# Side-Chain Replacements in a Helical Minibinder Against a Sphingomonas Spike Base Protein

The target is a spike base protein of the RCAP_Rcc01079 family from Sphingomonas, shown here as a sequence that may be one domain of it.

Target sequence: MAYNASQYPNTPSSSVKRTAVITPSDTASILATKSIFVVSGGTVVLKCSEDSTAQTFANLPAFTELTFEVVAVLATGTTATDIRACY

Starting binder sequence: SREVREAKRLNRELRNFIGKVPDDGPWDKPAVADTFRRMVALARAATSSPAILKLLSEMEAGLRRTRPTLTVRATVAYLNVLAEILEAIEN

A model of the two together, with the target as the first chain:
Amino acid sequence: MAYNASQYPNTPSSSVKRTAVITPSDTASILATKSIFVVSGGTVVLKCSEDSTAQTFANLPAFTELTFEVVAVLATGTTATDIRACY
Amino acid sequence: SREVREAKRLNRELRNFIGKVPDDGPWDKPAVADTFRRMVALARAATSSPAILKLLSEMEAGLRRTRPTLTVRATVAYLNVLAEILEAIEN
């Protein structure tokens, strides 16, 4: 193993960090994320927990992380085909 | 295949390690990048699918872009996508 695990030798088994595929929806909300991961790249229209309106992030590269507390990814305007919520 | 089994083993080892790292804790990003490079090389050796090879190239580009800023959660997300790729190669 090339990584230094010695910094955490006595840490209890930490919670498994989880990802889930987001299905964009103009009506449904999602559990507020720690971040999202835009695997496909493309355009994402999303609403953060403190936002009053959705915001557009255009032409993202594939494999882009946005460290946002996201509560919705809208279908209208979103061209990205593979978006993962990260918790 | 032997390459897929080894790549899966590396994926599990890195997943076990990264699950212990605190969200804001320091960790050995060059060593993790090396492990990803090894896993991607194994996956490339195990497939001739143009679609999978293209996805692996995009993953490598993403890892290069984020090398100094890679987060624990992004690392988990990369591992999950790579696990799906490895399953697709086998099936």

All structures and binding outcomes described here are computed predictions, not measurements.

## Gly19→Glu + Glu84→Trp

Put simply, Gly19→Glu + Glu84→Trp is predicted to make this binder stick to the target far less tightly. Binder Gly19, in helix 1, starts with a backbone hydrogen bond to target Lys17, and binder Glu84, in helix 4, forms a salt bridge with target Arg84. With both replacements the complex is no longer predicted with confidence, so the new contacts cannot be read. Tryptophan carries no charge to pair with Arg84, which may contribute, but the two changes are not separated. Neither is carried forward.

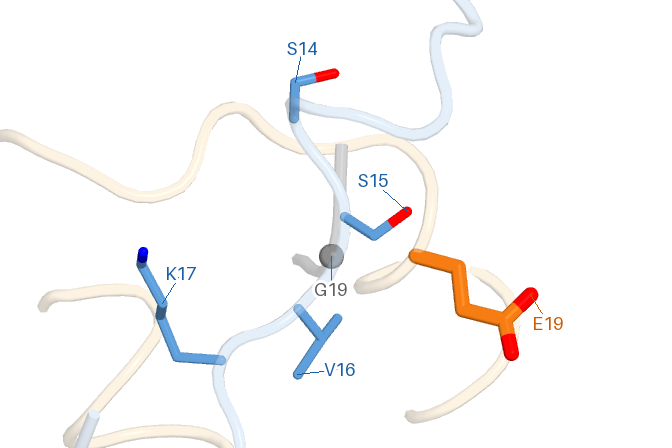
Close-up of Gly19→Glu, with the old side chain in gray, the new one in orange and target residues Ser14, Ser15, Val16 and Lys17 in blue. Only one of the repeated predictions is pictured each time, with dashes for its possible hydrogen bonds; the text counts only contacts that most of the models share.

## Leu55→Gln

Where Leu55→Gln is made, this binder's predicted affinity slips by a large margin. Binder Leu55, in helix 3, rests against target Phe63, and Gln55 still touches the same residue. Elsewhere, two hydrogen bonds disappear: one from the backbone of binder Pro26 to target Tyr8, and one from the side chain of binder Arg73 to the backbone of target Tyr87. A likely reason is polarity, since glutamine is a poorer partner than leucine for a greasy aromatic ring. The best design so far keeps Leu55.

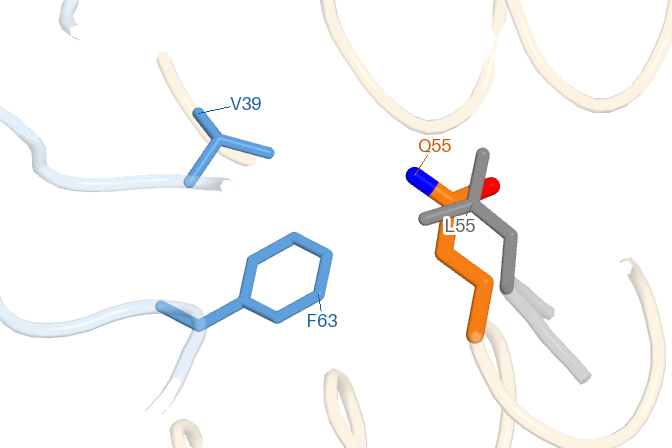
Close-up of Leu55→Gln, with target residues Val39 and Phe63.

## Leu14→Ile + Lys20→Gln

On this prediction, Leu14→Ile + Lys20→Gln would make binding much weaker. Both positions are in helix 1 of the binder. Ile14 keeps the contact that Leu14 makes with target Tyr3. Lys20 only grazes target Tyr8 and Ser14, whereas Gln20 settles against Tyr8, Pro9 and Asn10. Binder Asp23 also gains a contact with target Lys17, but Pro22 leaves Tyr8, and the hydrogen bonds from Pro26 to Tyr8 and from Arg73 to Tyr87 are lost. New contacts at position 20 evidently do not make up for the rest, though which replacement is responsible stays open. Both are dropped.

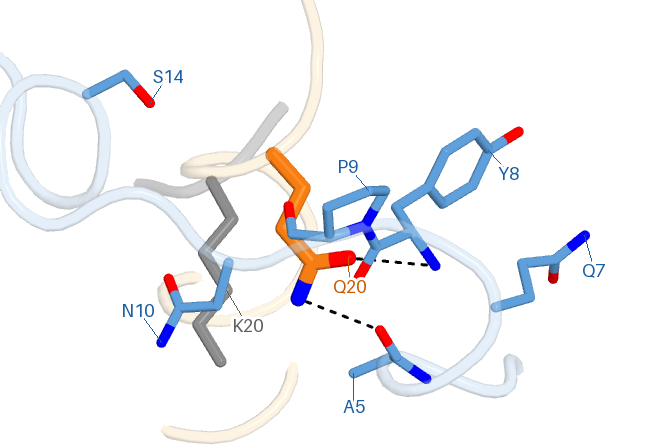
Close-up of Lys20→Gln, with target residues Ala5, Gln7, Tyr8, Pro9, Asn10 and Ser14.

## Val21→Pro + Val76→Ile

Applied to the best design so far, Val21→Pro + Val76→Ile strongly disfavors binding, by prediction. Binder Val21, in the loop after helix 1, touches target Tyr8 and makes a backbone hydrogen bond to target Lys17. Pro21 touches Lys17 but has neither of those interactions. In helix 4, Ile76 keeps Val76's contact with Lys17. The binder also shifts on the target, and Leu14 and Phe17 lose Tyr3 while Pro22 loses Tyr8. Proline restricts the backbone, which may disturb this loop, but the paired change leaves that unproven. The earlier design stands.

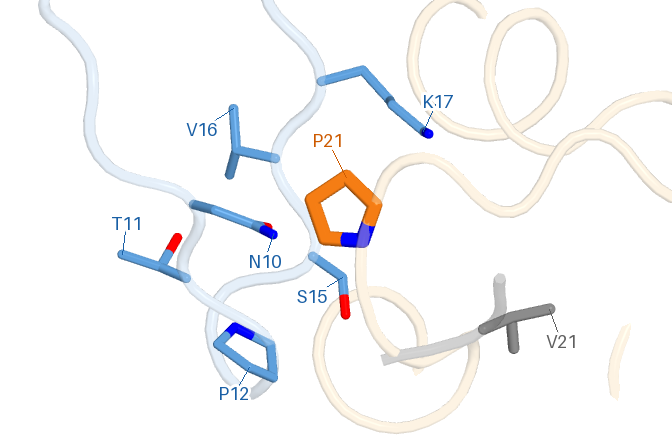
Close-up of Val21→Pro, with the old binder laid onto the new pose and target residues Asn10, Thr11, Pro12, Ser15, Val16 and Lys17.

## Leu14→Ile + Arg65→Gln

Flagging Leu14→Ile + Arg65→Gln — predicted to be much looser than the best design so far. Binder Leu14 lies against target Tyr3. Binder Arg65, in helix 3, lies against target Pro61, and its side chain hydrogen-bonds to the backbone of Ala62 and Phe63. The model gives no trustworthy placement for the altered binder, so the fate of these contacts is unknown. Glutamine is shorter than arginine and uncharged, and may not replace its reach, but Ile14 could also matter. Neither replacement is kept.

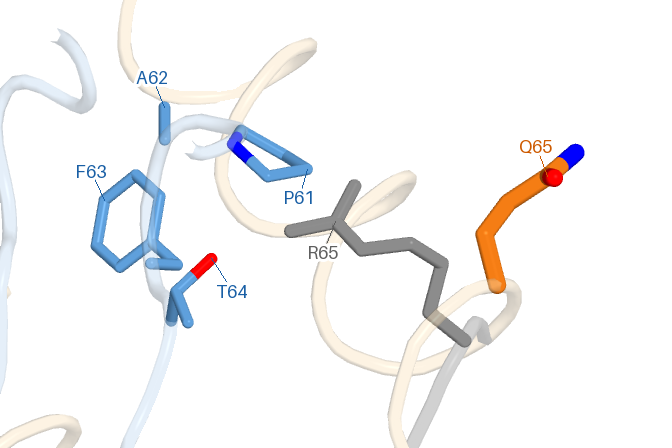
Close-up of Arg65→Gln, with the variant laid onto the earlier design's pose and target residues Pro61, Ala62, Phe63 and Thr64.

## Arg65→Met + Val72→Gln

Put simply, Arg65→Met + Val72→Gln is predicted to make this binder stick to the target far less tightly. Arg65 has the contact with target Pro61 and the side-chain hydrogen bonds to the backbone of Ala62 and Phe63 described above. Binder Val72, in helix 4, touches target Lys17. The altered complex is again too uncertain to read contact by contact. Methionine's side chain cannot supply arginine's hydrogen bonds, which may explain part of the loss, but Gln72 changes at the same time. The best design so far retains Arg65 and Val72.

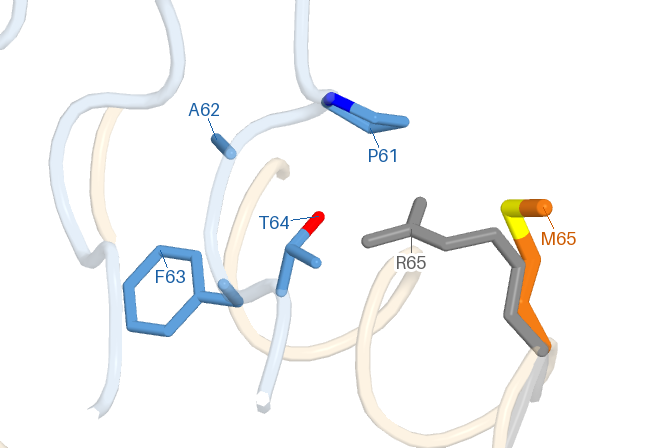
Close-up of Arg65→Met, with target residues Pro61, Ala62, Phe63 and Thr64.

## Ala31→Arg + Val81→Leu

Where Ala31→Arg + Val81→Leu is made, this binder's predicted affinity slips a long way. Binder Ala31, in helix 2, sits against target Tyr3, and binder Val81, in helix 4, sits against target Val39 and Phe63. No reliable bound arrangement is predicted for the pair. Arginine is far larger than alanine and brings a charge, so crowding near Tyr3 is one possible cause. Leucine is also larger than valine, and this step cannot divide the blame. Both replacements are set aside.

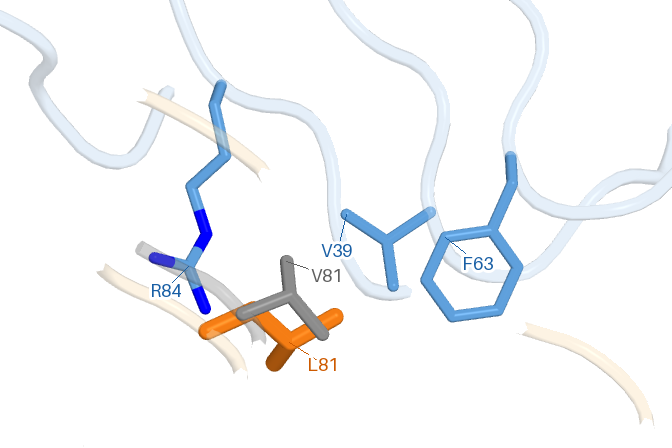
Close-up of Val81→Leu, with target residues Val39, Phe63 and Arg84.

## Pro22→Ile

On this prediction, Pro22→Ile would make binding weaker, a plain loss. Binder Pro22, in the loop after helix 1, rests on target Tyr8, while Ile22 has no lasting contact with the target. The neighboring backbone hydrogen bond from Pro26 to Tyr8 goes as well, as does the contact between binder Val76 and target Lys17. Isoleucine is also hydrophobic, so greasiness alone does not seem to be enough here; proline's stiffer shape may help hold the loop against Tyr8. Pro22 stays.

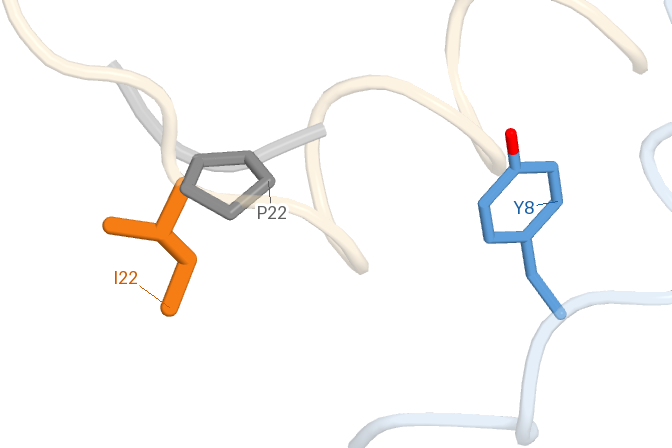
Close-up of Pro22→Ile, with target residue Tyr8.

## Trp27→Phe + Arg73→Gln

Applied to the best design so far, Trp27→Phe + Arg73→Gln favors binding, by prediction, with a plain gain. Binder Trp27, in the loop before helix 2, has no lasting target contact, and Phe27 only grazes target Tyr8. In helix 4, Arg73 touches target Lys34, Cys86 and Tyr87 and hydrogen-bonds to the backbone of Tyr87. Gln73 keeps Lys34 and Cys86 but gives up Tyr87. Binder Asp23 now forms a salt bridge with Lys34, while Ala31 loses Tyr3. Removing a positive charge beside Lys34 probably helps, though Phe27 may share the credit. Both replacements are carried forward.

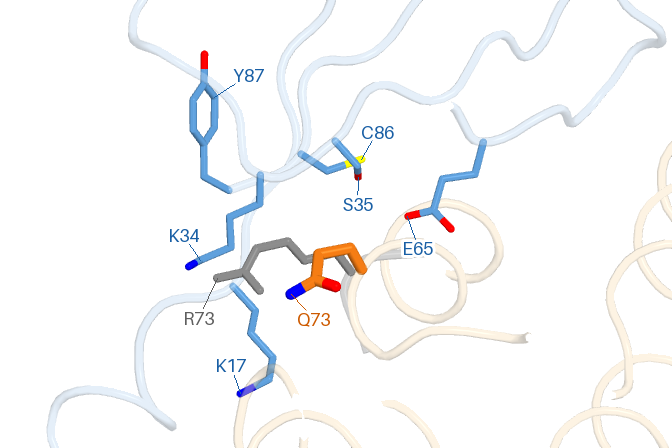
Close-up of Arg73→Gln, with target residues Lys17, Lys34, Ser35, Glu65, Cys86 and Tyr87.

## Phe17→Met

Flagging Phe17→Met — predicted to be much looser than the best design so far. Binder Phe17, in helix 1, lies against target Tyr3, Asn4 and Ala5, but Met17 holds no steady contact. The whole binder shifts, and Leu14 loses Tyr3, Gly19 loses its backbone hydrogen bond to Lys17, and Val21 loses Tyr8. Methionine is hydrophobic but lacks an aromatic ring, which suggests that the ring matters at this position. Phe17 is kept.

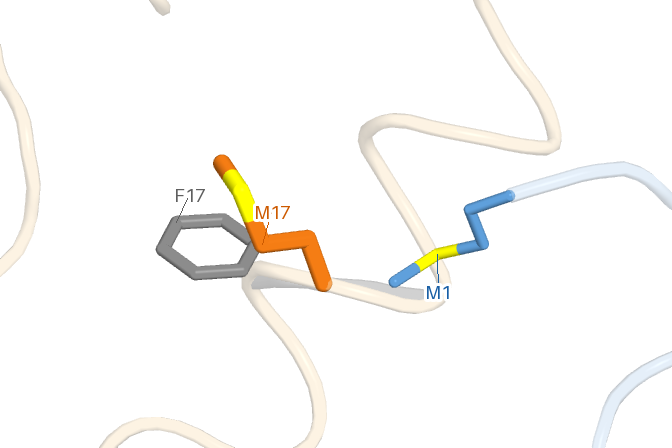
Close-up of Phe17→Met, with the old binder laid onto the new pose and target residue Met1.

## Val81→Gln

Put simply, Val81→Gln is predicted to make this binder stick to the target far less tightly. Val81 lies against target Val39 and Phe63, both hydrophobic. With glutamine there, the model no longer settles on a believable complex, so no replacement contacts can be described. Here the change stands alone, and the likely problem is a polar side chain facing a greasy patch. The best design so far keeps Val81.

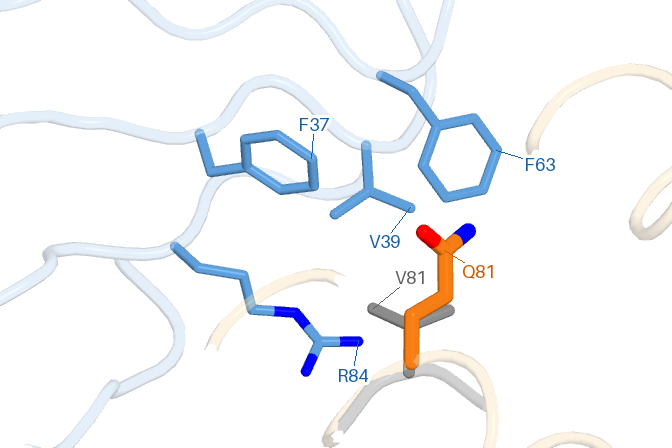
Close-up of Val81→Gln, with the variant laid onto the earlier design's pose and target residues Phe37, Val39, Phe63 and Arg84.

## Phe17→Asn + Met59→Trp

Where Phe17→Asn + Met59→Trp is made, this binder's predicted affinity slips heavily. Asn17 loses the contacts that Phe17 makes with target Tyr3, Asn4 and Ala5. In helix 3, Trp59 still touches target Phe63, as Met59 does. The binder moves on the target, and Leu14 loses Tyr3, Val21 loses Tyr8, and Pro26 loses its backbone hydrogen bond to Tyr8. Asparagine is small and polar, with no ring to offer in place of phenylalanine's, but any effect of Trp59 is not isolated. Neither change is adopted.

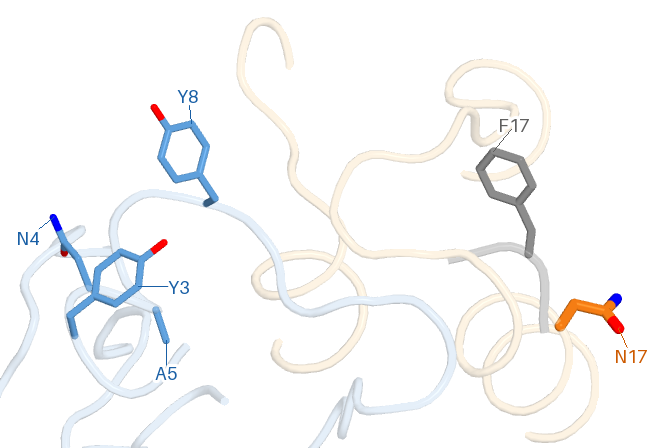
Close-up of Phe17→Asn, with target residues Tyr3, Asn4, Ala5 and Tyr8.

## Phe27→Tyr

On this prediction, Phe27→Tyr would make binding no different. Phe27, in the loop before helix 2, only brushes target Tyr8, and Tyr27 has no steady target contact at all. Tyrosine keeps the aromatic ring and adds a hydroxyl group, and with so little contact at stake, a small effect is unsurprising. With no predicted gain, Phe27 remains in the best design so far.

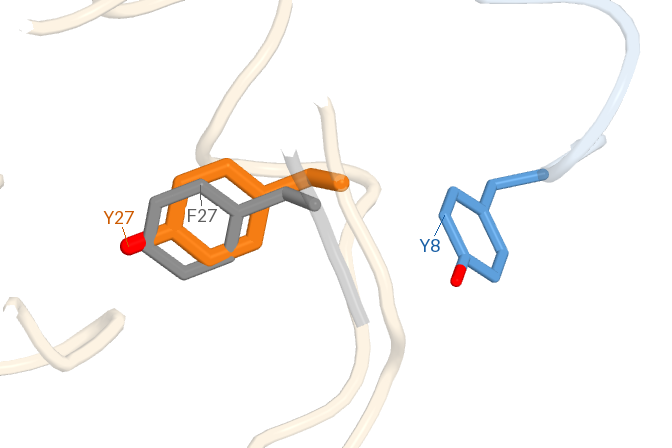
Close-up of Phe27→Tyr, with target residue Tyr8.

## Arg65→Val + Tyr78→Trp

Applied to the best design so far, Arg65→Val + Tyr78→Trp strongly disfavors binding, by prediction. Val65 loses everything Arg65 has: the contact with target Pro61 and the side-chain hydrogen bonds to the backbone of Ala62 and Phe63. In helix 4, Trp78 keeps Tyr78's contacts with target Phe37 and Phe63. Binder Ala74 gains a contact with target Glu65, while Gly19 loses its hydrogen bond to Lys17. Valine is too short and nonpolar to stand in for arginine, a probable cause, although Trp78 cannot be cleared. Both original residues stay.

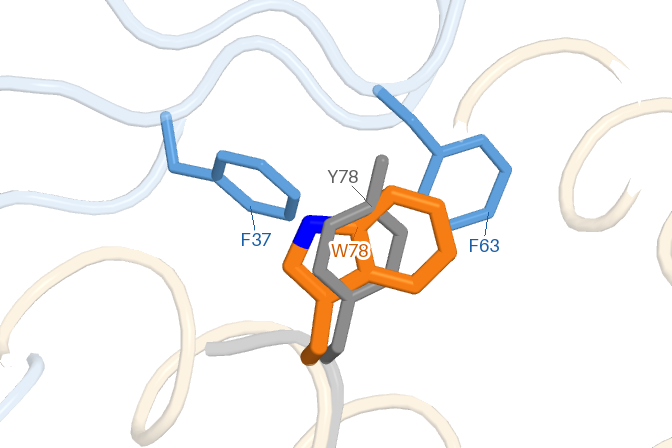
Close-up of Tyr78→Trp, with target residues Phe37 and Phe63.

## Gln73→Ser + Asn80→Glu

Flagging Gln73→Ser + Asn80→Glu — predicted to be about indistinguishable from the best design so far. Both positions are in helix 4. Gln73 touches target Lys34 and Cys86, whereas the smaller Ser73 makes only glancing contacts there and with Ser35 and Glu65. Glu80 keeps Asn80's hydrogen bond to target Thr19 and adds contact with it. Binder Arg15 gains a hydrogen bond to the backbone of Lys17, but Val32 loses Tyr3 and Thr71 loses its contact with Glu65. These gains and losses may offset one another. The best design so far is unchanged.

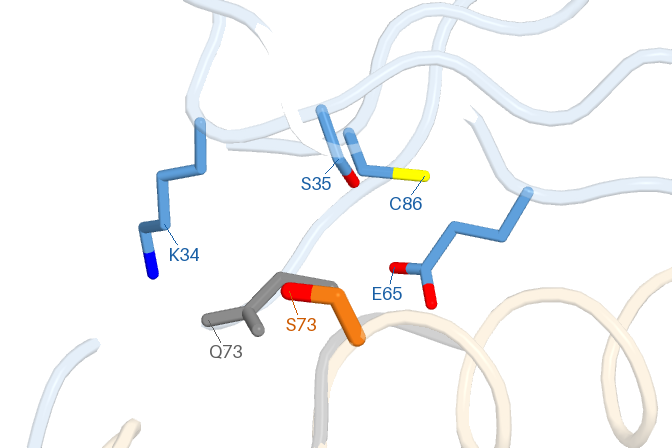
Close-up of Gln73→Ser, with target residues Lys34, Ser35, Glu65 and Cys86.

## Phe36→Leu

Put simply, Phe36→Leu is predicted to make this binder stick to the target more tightly, a plain improvement. Binder Phe36 is in helix 2 and has no steady contact with the target, and neither does Leu36. The interface contacts therefore do not explain the gain. Leucine is smaller and not aromatic, so a change within the binder itself is possible, but nothing here shows it. Leu36 joins Phe27 and Gln73 in the best design so far.

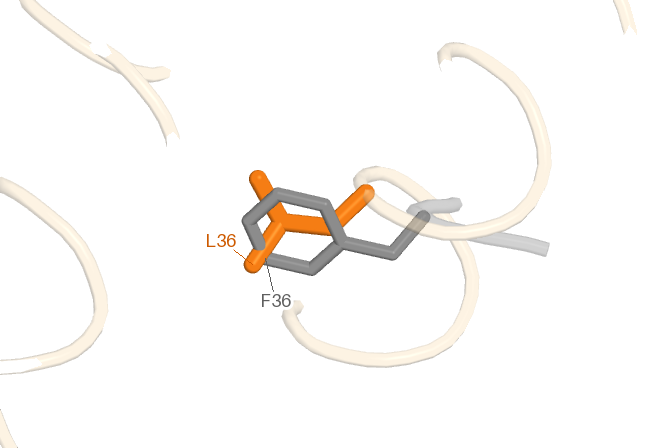
Close-up of Phe36→Leu, with no target residue close enough to be drawn.

## Glu58→Leu

Where Glu58→Leu is made, this binder's predicted affinity is preserved. Binder Glu58, in helix 3, touches target Ala62 and Phe63, and Leu58 touches the same two. Neither target residue has a charged side chain, so losing glutamate's charge probably costs little, while leucine's greasier surface brings no predicted advantage. Glu58 is left in place.

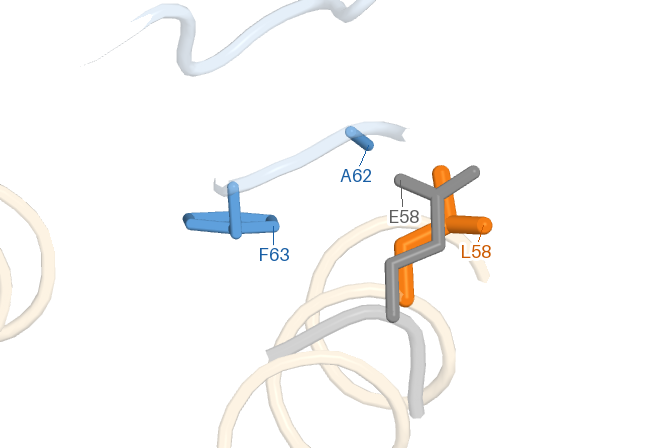
Close-up of Glu58→Leu, with target residues Ala62 and Phe63.

## Val21→Tyr + Pro26→Ile

On this prediction, Val21→Tyr + Pro26→Ile would make binding much weaker. Tyr21 keeps the backbone hydrogen bond to target Lys17 but loses Val21's contact with target Tyr8. Ile26, in the same loop, loses Pro26's backbone hydrogen bond to Tyr8 and has no steady contact. Further off, Gly19 loses its hydrogen bond to Lys17, Asp23 its contact with Lys34, and Val32 its contact with Tyr3. Tyrosine is much bulkier than valine and may fit poorly here, but the two replacements cannot be told apart. Neither is kept.

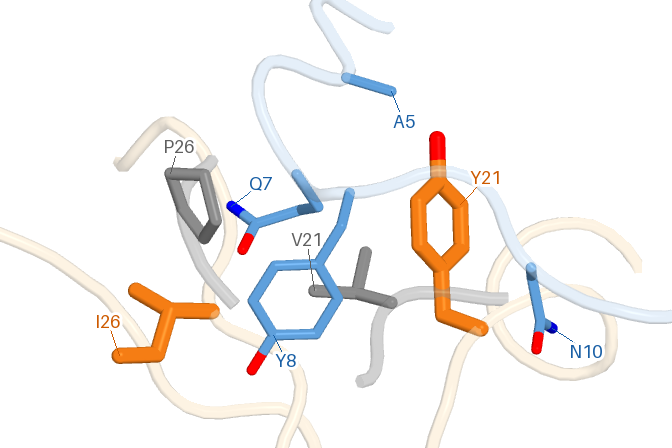
Close-up of Val21→Tyr + Pro26→Ile, with target residues Ala5, Gln7, Tyr8 and Asn10.

## The overall best design

The overall best design is the starting binder with Trp27→Phe, Arg73→Gln and Phe36→Leu. Its predicted binding is far better than that of the start, and its interface is predicted with confidence.

Final binder sequence: SREVREAKRLNRELRNFIGKVPDDGPFDKPAVADTLRRMVALARAATSSPAILKLLSEMEAGLRRTRPTLTVQATVAYLNVLAEILEAIEN

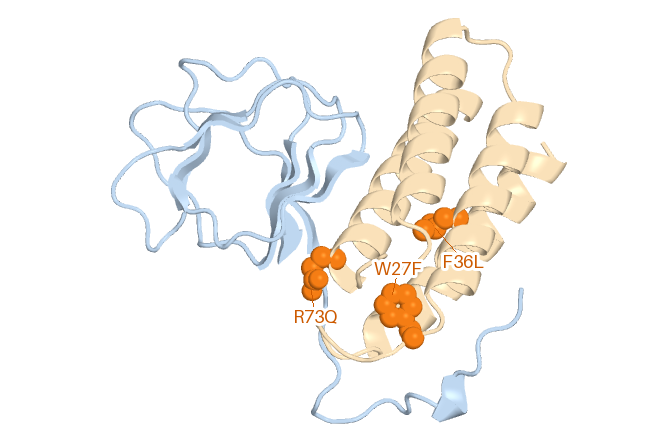
The whole final complex, with the target in pale blue, the binder in pale orange and the side chains that differ from the start as orange spheres.

## What this target wants from a binder

The predictions favor a hydrophobic face on helices 3 and 4 against target Phe37, Val39 and Phe63. Leu55 and Val81 are the clearest cases, since glutamine alone at either position is costly. Tyr78 and Met59 touch the same patch, but were tested only in pairs.

At target Tyr3, the predictions favor an aromatic side chain at binder position 17; methionine alone fails there. Around target Tyr8, they favor keeping Pro22, and probably Val21 and Pro26, although the last two were changed only alongside other residues.

Position 65 appears to need arginine, which reaches the backbone of target Ala62 and Phe63. Glutamine, methionine and valine all accompany large losses, each with a second change present. Near target Lys34, an uncharged side chain at position 73 and an acidic Asp23 look favorable. Glu84 pairs with target Arg84 and is best left alone, though its own contribution is not isolated.

Positions 27 and 58 tolerate the single changes tried, and leucine at position 36 helps for reasons the contacts do not reveal. The main things to avoid are polar side chains facing the greasy patch, loss of the ring at position 17, and disruption of the loop beside Tyr8. A retained contact is no guarantee either: Gln55 still touches Phe63, yet its predicted binding is much weaker.